Editing an antibody against an iron-molybdenum cofactor biosynthesis protein

The target is a dinitrogenase iron-molybdenum cofactor biosynthesis protein from Bacillota.

Target sequence: MKIAVNYDNGNIFQHFGSTKQFKLYEVENQKVVSTRLLDANPQGHATLAVQLIDEKVNVVICGTLGMRMLNLLEEGGIEVCGNVEGSCDQAVEAYLEGNLQYSKEAHACSCSH

Starting antibody Fv, numbered sequentially along each chain: VH: EVQLVESGGGLVQPDGSLRLSCAVSGYTLDGDDQFNWIRQTPGKGLEWVASVFGEVVKFYNPSVKGRITISRDGSKNTFYLQMNSLRAEDTAVYYCAKAEIYDYVDVADVWGQGTLVTVSS VL: DIQLTQSPSSLSASVGDRVTITCRASKSLIINGKNYLNWYQQKPGRAPKLLIYAASSLQSGVPSRFSGSGSGTHFTLTISSLQPEDFATYYCQQEQVTSTTFGQGTKVEIK

Predicted structure:
């Protein structure tokens, strides 16, 4: 299982479409077995969802995201754990324990940013 | 308000090429927009052809893969559909449409009036 | 590839009649609890007009006599009291960001 987190110096980067890096976690038997940083496509926006789909990501843990980003990720088969703040590593551990608090609420208008 | 105007349709021979344009007014193109080409024939109804998000993320109906390319010219606020190796089955009215987001779904809600492409010998 | 089949292909009805059109999908249209199905009205020589999105949500400016229902693979468009201006062809559409499919259409004729 592969989990991606929008990454900013150990913490979850909040604006999905402007993400500069992802931290990828390989998970086996409910345990993280390796991690790596992935540079986000500099074009951002919809290219980021395509990038995660191509990386065969199963779950993304993220902050705020637009409706189009949410739809593209979900249509690509990625489970979205949105509106999460704090440490990337702690969020992944909470997810694996079934204790992560998240929502799929997305802002309605991507035209605002 | 956003308006879309298609142009570039006409009569073309089989195996020919044609470039359709969709001029956008009342809105400035950006990297988050989704635009679509949808065509309609009297016998087959509405058929999705292609979509583009911003400039580079593109999806195509398998039926047109390899013959049709969607693109954008941001300096002219215009989308294009380049059609090559045209066949009789490509005869249709071609619409461009902009998606809007309602209740977490993308929906083609703003449509142009269409441009007719006729492929005949 | 998702196929949508509408029923009936055409119908004739009188003003004031209740009209029901069905749309069946070859697989479930539910993604994360939402039905990705829309309904469009198209009059001759005009572009399609959005009526219903997400199976049951009425688009702004559409008369309340139009309603949508159903989930998964079975969906219905209902016109509760048919008006003369409602003669048109109606299409269901599965609209996902990566692919889109339309039903074959249902022509509604007014007697």
């Amino acid at each position: 299982m592969k989990i991606a987190v929008n990454y900013d110096n150990g913490n979850i980067f909040q604006h999905f479409g402007s993400t500069k890096q992802f931290k990828l976690y390989e998970v086996e038997n409910q345990k993280v077995v390796s991690t790596r940083l992935l540079d986000a496509n500099p074009q951002g926006h919809a290219t980021l969802a395509v990038q995660l789909i191509d990386e065969k990501v199963n779950v993304v843990i993220c902050g705020t995201l637009g409706m189009r980003m949410l739809n593209l990720l979900e249509e690509g088969g990625i489970e979205v754990c949105g509106n999460v703040e704090g440490s990337c590593d702690q969020a992944v551990e909470a997810y694996l324990e079934g204790n992560l608090q998240y929502s799929k609420e997305a802002h309605a208008c991507s035209c605002s940013h | 308000e956003v308006q879309l105007v298609e142009s570039g349709g006409g009569l073309v021979q089989p195996d020919g090429s044609l470039r359709l344009s969709c001029a956008v007014s009342g809105y400035t193109l950006d990297g988050d927009d989704q635009f679509n080409w949808i065509r309609q024939t009297p016998g087959k109804g509405l058929e999705w052809v292609a979509s583009v998000f911003g400039e580079v993320v593109k999806f195509y109906n398998p039926s047109v893969k390899g013959r049709i390319t969607i693109s954008r010219d941001g300096s002219k606020n215009t989308f294009y559909l380049q059609m090559n190796s045209l066949r009789a089955e490509d005869t249709a009215v071609y619409y461009c449409a902009k998606a809007e987001i309602y209740d977490y779904v993308d929906v083609a809600d703003v449509w142009g009036q269409g441009t007719l492409v006729t492929v005949s010998s | 590839d998702i196929q949508l089949t509408q029923s009936p292909s055409s119908l004739s009805a009188s003003v004031g009649d209740r009209v029901t059109i069905t749309c069946r999908a070859s697989k479930s249209l539910i993604i994360n609890g939402k039905n990705y199905l829309n309904w469009y009205q198209q009059k001759p020589g005009r572009a399609p007009k959005l009526l219903i999105y997400a199976a049951s949500s009425l688009q702004s400016g559409v008369p309340s006599r139009f309603s949508g229902s159903g989930s998964g693979t079975h969906f219905t468009l209902t016109i509760s009291s048919l008006q003369p201006e409602d003669f048109a062809t109606y299409y269901c559409q599965q609209e996902q960001v990566t692919s889109t499919t339309f039903g074959q259409g249902t022509k509604v004729e007014i007697k």

Every structure and binding outcome here comes from computational prediction, not from measurement.

The first mutant is heavy-chain D32->L. The aspartate rests against the target's H45, and its backbone hydrogen-bonds to target R68. The calculation disfavors the edit. The mutant cannot be placed reliably on the target, so its contacts are unknown, but a purely hydrophobic side chain may be a poor fit beside these polar residues. The starting design stays.

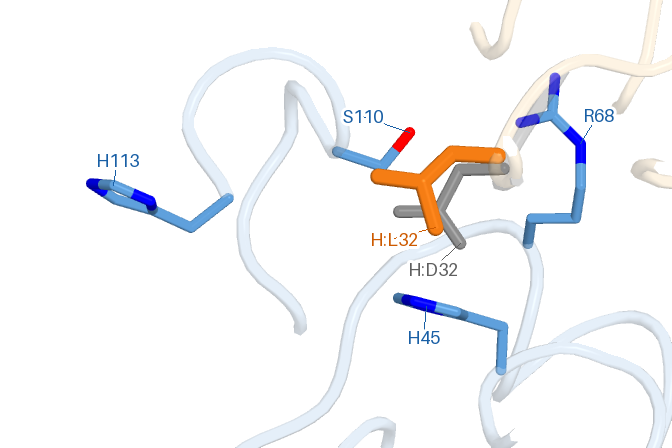
Heavy-chain D32->L is laid onto the earlier pose near target H45, R68, S110 and H113, with the old side chain gray, the new one orange and the target's residues blue. Throughout, dashed lines are the polar contacts of just the one model drawn; some don't hold up in repeat predictions, and the text doesn't count them.

Next come heavy-chain I101->V and light-chain Y36->R together. I101 lies against target M67 and R68, while Y36 grazes target N71, E74 and E75. This mutant is predicted to bind more tightly and becomes the best design so far. V101 keeps the same partners, and R36 brushes N71 and E75. Hydrogen bonds appear between the heavy-chain A99 backbone and target R68, and between heavy-chain Y104 and the target's A106 backbone. A smaller residue may let the loop settle, or arginine may suit the acidic surface nearby; neither edit can be credited alone.

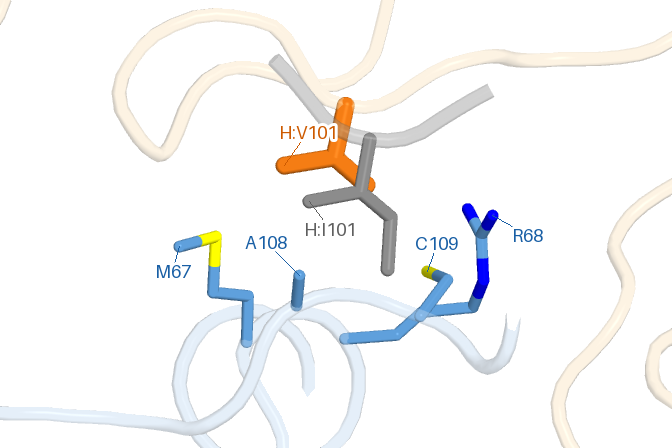
Heavy-chain I101->V is shown with target M67, R68, A108 and C109.

Heavy-chain F53->L is then paired with heavy-chain V105->L. F53 leans on target R68, and V105 has no lasting contact. Predicted binding is about the same, and the pair is not kept. The antibody shifts, putting L53 against target A46 and L105 just within reach of N71. Heavy-chain D32 gains a salt bridge to target R68, among other new contacts, but heavy-chain V56, V57 and A99 lose contacts with target Q43, A46 and R68, respectively. Gains and losses may simply cancel.

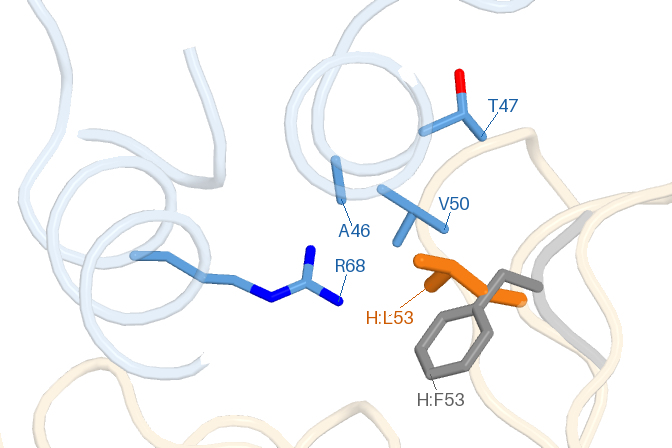
Heavy-chain F53->L is shown with target A46, T47, V50 and R68, the old binder laid onto the new pose.

Another mutant combines heavy-chain V57->H and Y104->R. V57 nestles against target A46, T47 and V50. Y104 lies on target M67, L70 and A106, with hydrogen bonds to N71 and A106. The mutant ranks lower than the best design so far and is dropped. No dependable pose emerges. Both edits put more polar side chains on largely hydrophobic patches, so either could be responsible.

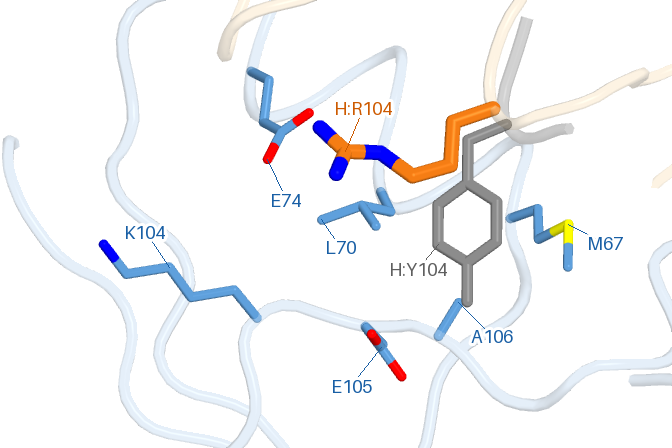
Heavy-chain Y104->R is shown with target M67, L70, E74, K104, E105 and A106.

Heavy-chain F53->L now comes alone, replacing the ring that leans on target R68. The result is expected to be a stronger binder and becomes the best design so far. L53 touches both A46 and R68 on the target, suggesting that a branched side chain fits between them better than a flat ring. In the earlier pairing, V105->L seems to have offset this benefit.

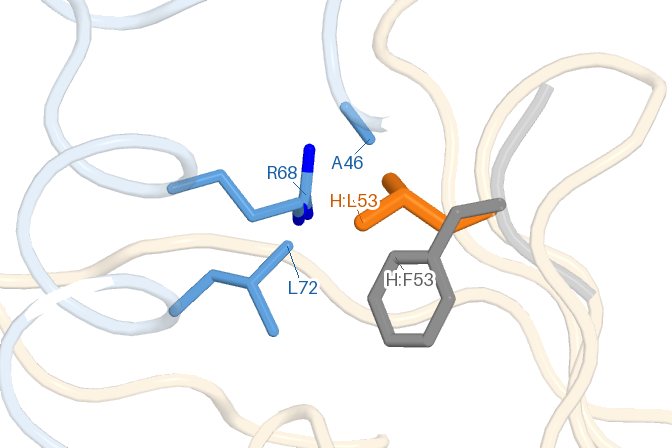
Heavy-chain F53->L is shown with target A46, R68 and L72.

Light-chain Q96->S shortens a side chain that rests against target E75. The ranking hardly moves, so glutamine stays. Serine hydrogen-bonds to E75 instead, apparently trading one contact for another of similar worth.

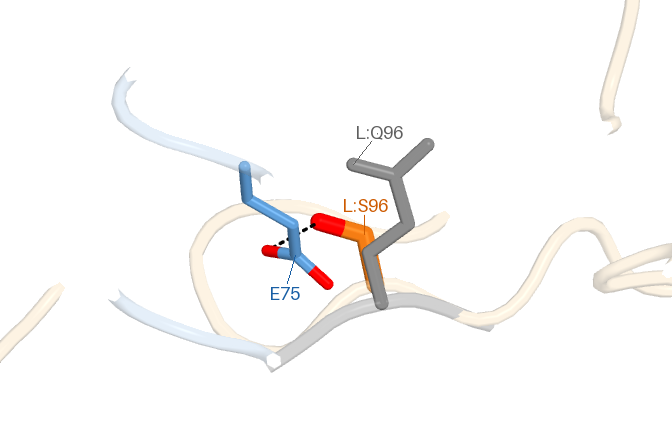
Light-chain Q96->S is shown with target E75.

The next edits are heavy-chain K58->T and light-chain T98->S. K58 makes no consistent contact, while T98 hydrogen-bonds to target E75 through both backbone and side chain. The calculation favors this mutant, and both edits are carried forward. T58 also stays clear of the target, and S98 preserves the bonds to E75. Neighboring light-chain V97 now reaches target R68 and N71. Removing threonine's methyl group may let that loop sit closer, though the effects of the two edits cannot be separated.

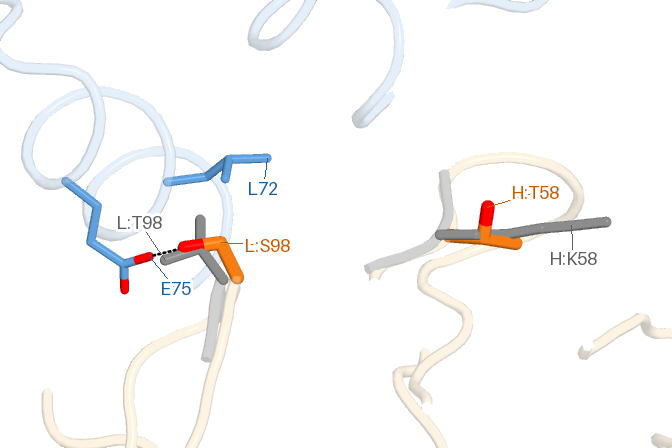
Light-chain T98->S and heavy-chain K58->T are shown with target L72 and E75.

Heavy-chain D32->H replaces an aspartate that by now hydrogen-bonds to target H45, as well as to R68 through its backbone. Predicted binding is essentially unchanged, and D32 remains. Histidine rests against H45 and keeps the backbone bond, which suggests that a negative charge is not required here.

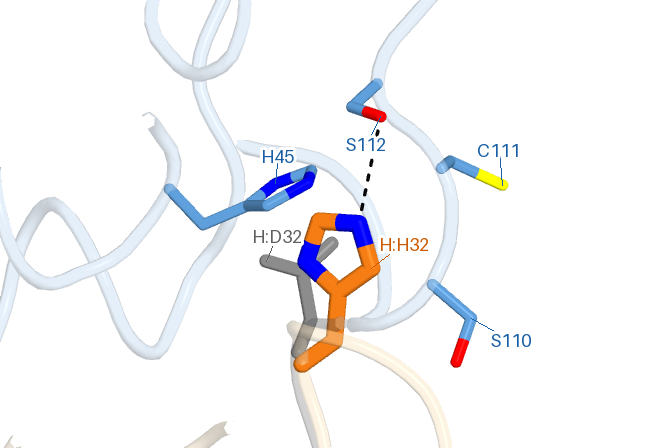
Heavy-chain D32->H is shown with target H45, S110, C111 and S112.

Heavy-chain D106->R reverses the charge of a residue that forms a salt bridge with target R68, hydrogen-bonds to N71 and sits near the like-charged E75. This mutant is predicted to bind far more weakly and is discarded. The prediction settles on no trustworthy pose. Although arginine could in principle pair with E75, it probably crowds and repels R68, which several of the antibody's loops contact.

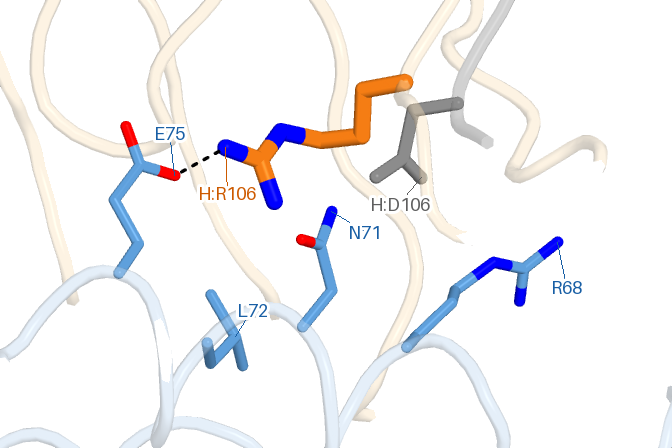
Heavy-chain D106->R is shown with target R68, N71, L72 and E75.

Heavy-chain D30->E and F59->Y follow as a pair. D30 skims target S110 and C111, and F59 skims target L72. The mutant ranks lower, so neither edit is kept. E30 lightly touches S110, and Y59 lightly touches V50 and L72. Elsewhere, heavy-chain D32 loses its bond to target H45, and light-chain V97 loses touch with target R68 and N71. Extra bulk at the rim may nudge the antibody out of place, but which edit matters is unclear.

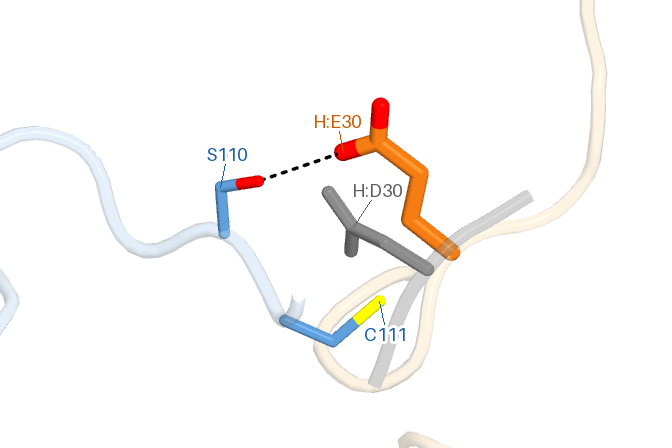
Heavy-chain D30->E is shown with target S110 and C111.

Heavy-chain D32->S puts a small, neutral residue in place of the aspartate bonded to target H45 and R68. It ranks about level with the best design so far, which stands. The H45 bond disappears while the backbone bond to R68 survives, so the former probably contributes little.

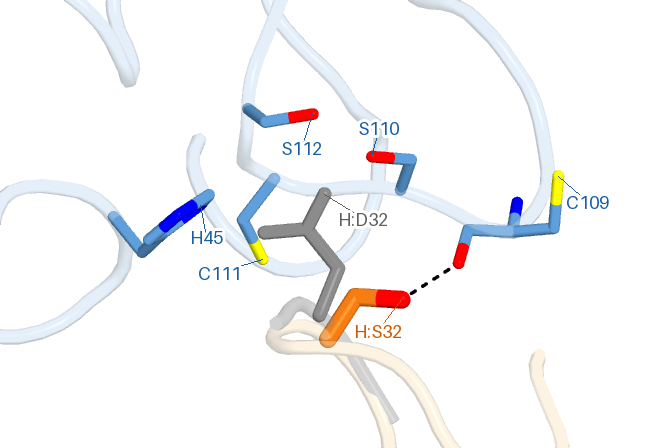
Heavy-chain D32->S is shown with target H45, C109, S110, C111 and S112.

The same D32->S edit is then joined by heavy-chain D30->G, altering both the aspartate at target H45 and the one skimming target S110 and C111. The calculation shows no real preference, and both aspartates stay. G30 makes no regular contact, and S32 again holds R68 through its backbone. The D30 side chain looks dispensable.

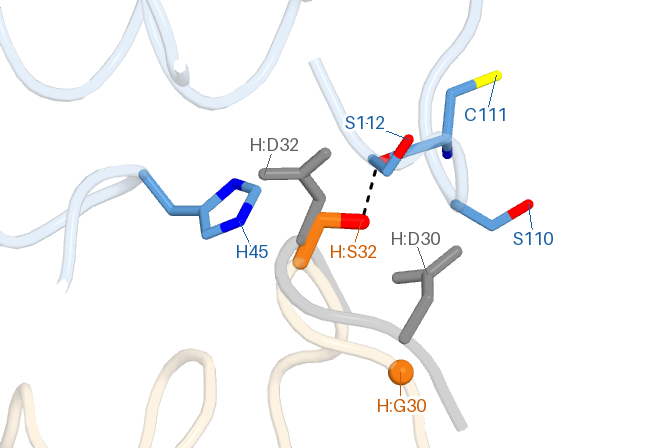
Heavy-chain D32->S and D30->G are shown with target H45, S110, C111 and S112.

Heavy-chain D30->V comes with light-chain V97->N. D30 has only its glancing contacts with target S110 and C111, while V97 sits against target R68, N71, L72 and E75, with a backbone bond to E75. Predicted binding is much weaker, and the pair is set aside. V30 is out of contact, and N97 retains only E75. Light-chain R36 gains a salt bridge to target E75, but light-chain S98 loses its bonds to that residue, and heavy-chain Q34 loses its bond to target R68. Losing valine's hydrophobic fit is the likelier cause, although neither edit is tested alone.

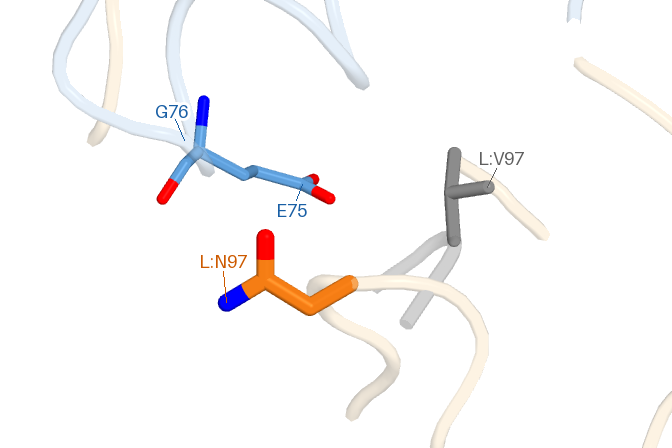
Light-chain V97->N is shown with target E75 and G76, the old binder laid onto the new pose.

Heavy-chain D32->E lengthens the acidic residue bonded to target H45 and R68. This mutant is expected to bind about as well, and is not adopted. Only the backbone bond to R68 persists. With histidine, serine and glutamate tolerated but leucine disfavored, polarity seems to matter more here than size or charge.

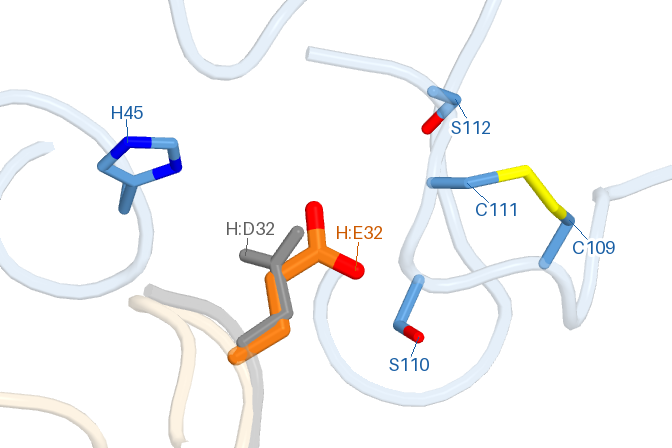
Heavy-chain D32->E is shown with target H45, C109, S110, C111 and S112.

Heavy-chain D106->S removes the charge that pairs with target R68, in a side chain that also bonds to N71 and lies near E75. The ranking is about the same, so D106 stays. Serine merely brushes N71. Relief from repulsion by E75 may balance the lost bonds. This also suggests that arginine's penalty comes from its added charge or bulk rather than from the missing salt bridge.

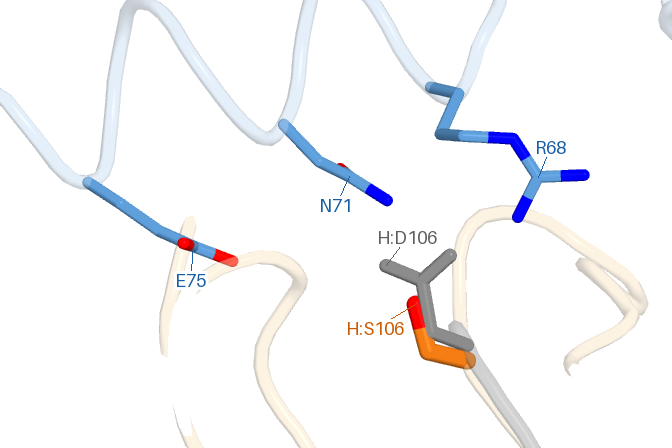
Heavy-chain D106->S is shown with target R68, N71 and E75.

The best design overall carries heavy-chain F53->L, K58->T and I101->V with light-chain Y36->R and T98->S. It ranks far higher than the start, and its predicted interface is moderately confident.

Its sequence: VH: EVQLVESGGGLVQPDGSLRLSCAVSGYTLDGDDQFNWIRQTPGKGLEWVASVLGEVVTFYNPSVKGRITISRDGSKNTFYLQMNSLRAEDTAVYYCAKAEVYDYVDVADVWGQGTLVTVSS VL: DIQLTQSPSSLSASVGDRVTITCRASKSLIINGKNRLNWYQQKPGRAPKLLIYAASSLQSGVPSRFSGSGSGTHFTLTISSLQPEDFATYYCQQEQVSSTTFGQGTKVEIK

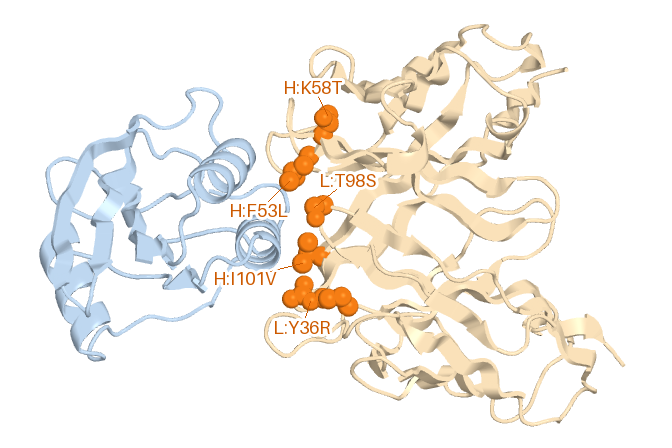
The whole final complex is shown with the target pale blue, the binder pale orange and the side chains that differ from the start as orange spheres.

The predictions favor a binder that surrounds target R68 and grips the helix running from M67 to E75. Hydrophobic side chains carry much of that fit: heavy-chain L53 between target A46 and R68, heavy-chain V101 and Y104 over target M67, and light-chain V97 beside target L72. Heavy-chain V57 covers the target's A46, T47 and V50 patch. Heavy-chain Q34 and the backbones of heavy-chain D32 and A99 hydrogen-bond to target R68, while light-chain S98 offers a small hydroxyl side chain to target E75 and light-chain R36 bonds to target N71.

Heavy-chain position 32 accepts varied polar residues, and heavy-chain 106 accepts aspartate or serine. The calculations argue against leucine at the former and, strongly, arginine at the latter. More tentatively, since the evidence comes from paired edits, they favor keeping heavy-chain V57 and Y104 and light-chain V97 over more polar replacements, and avoiding extra bulk at heavy-chain 30, 59 and 105.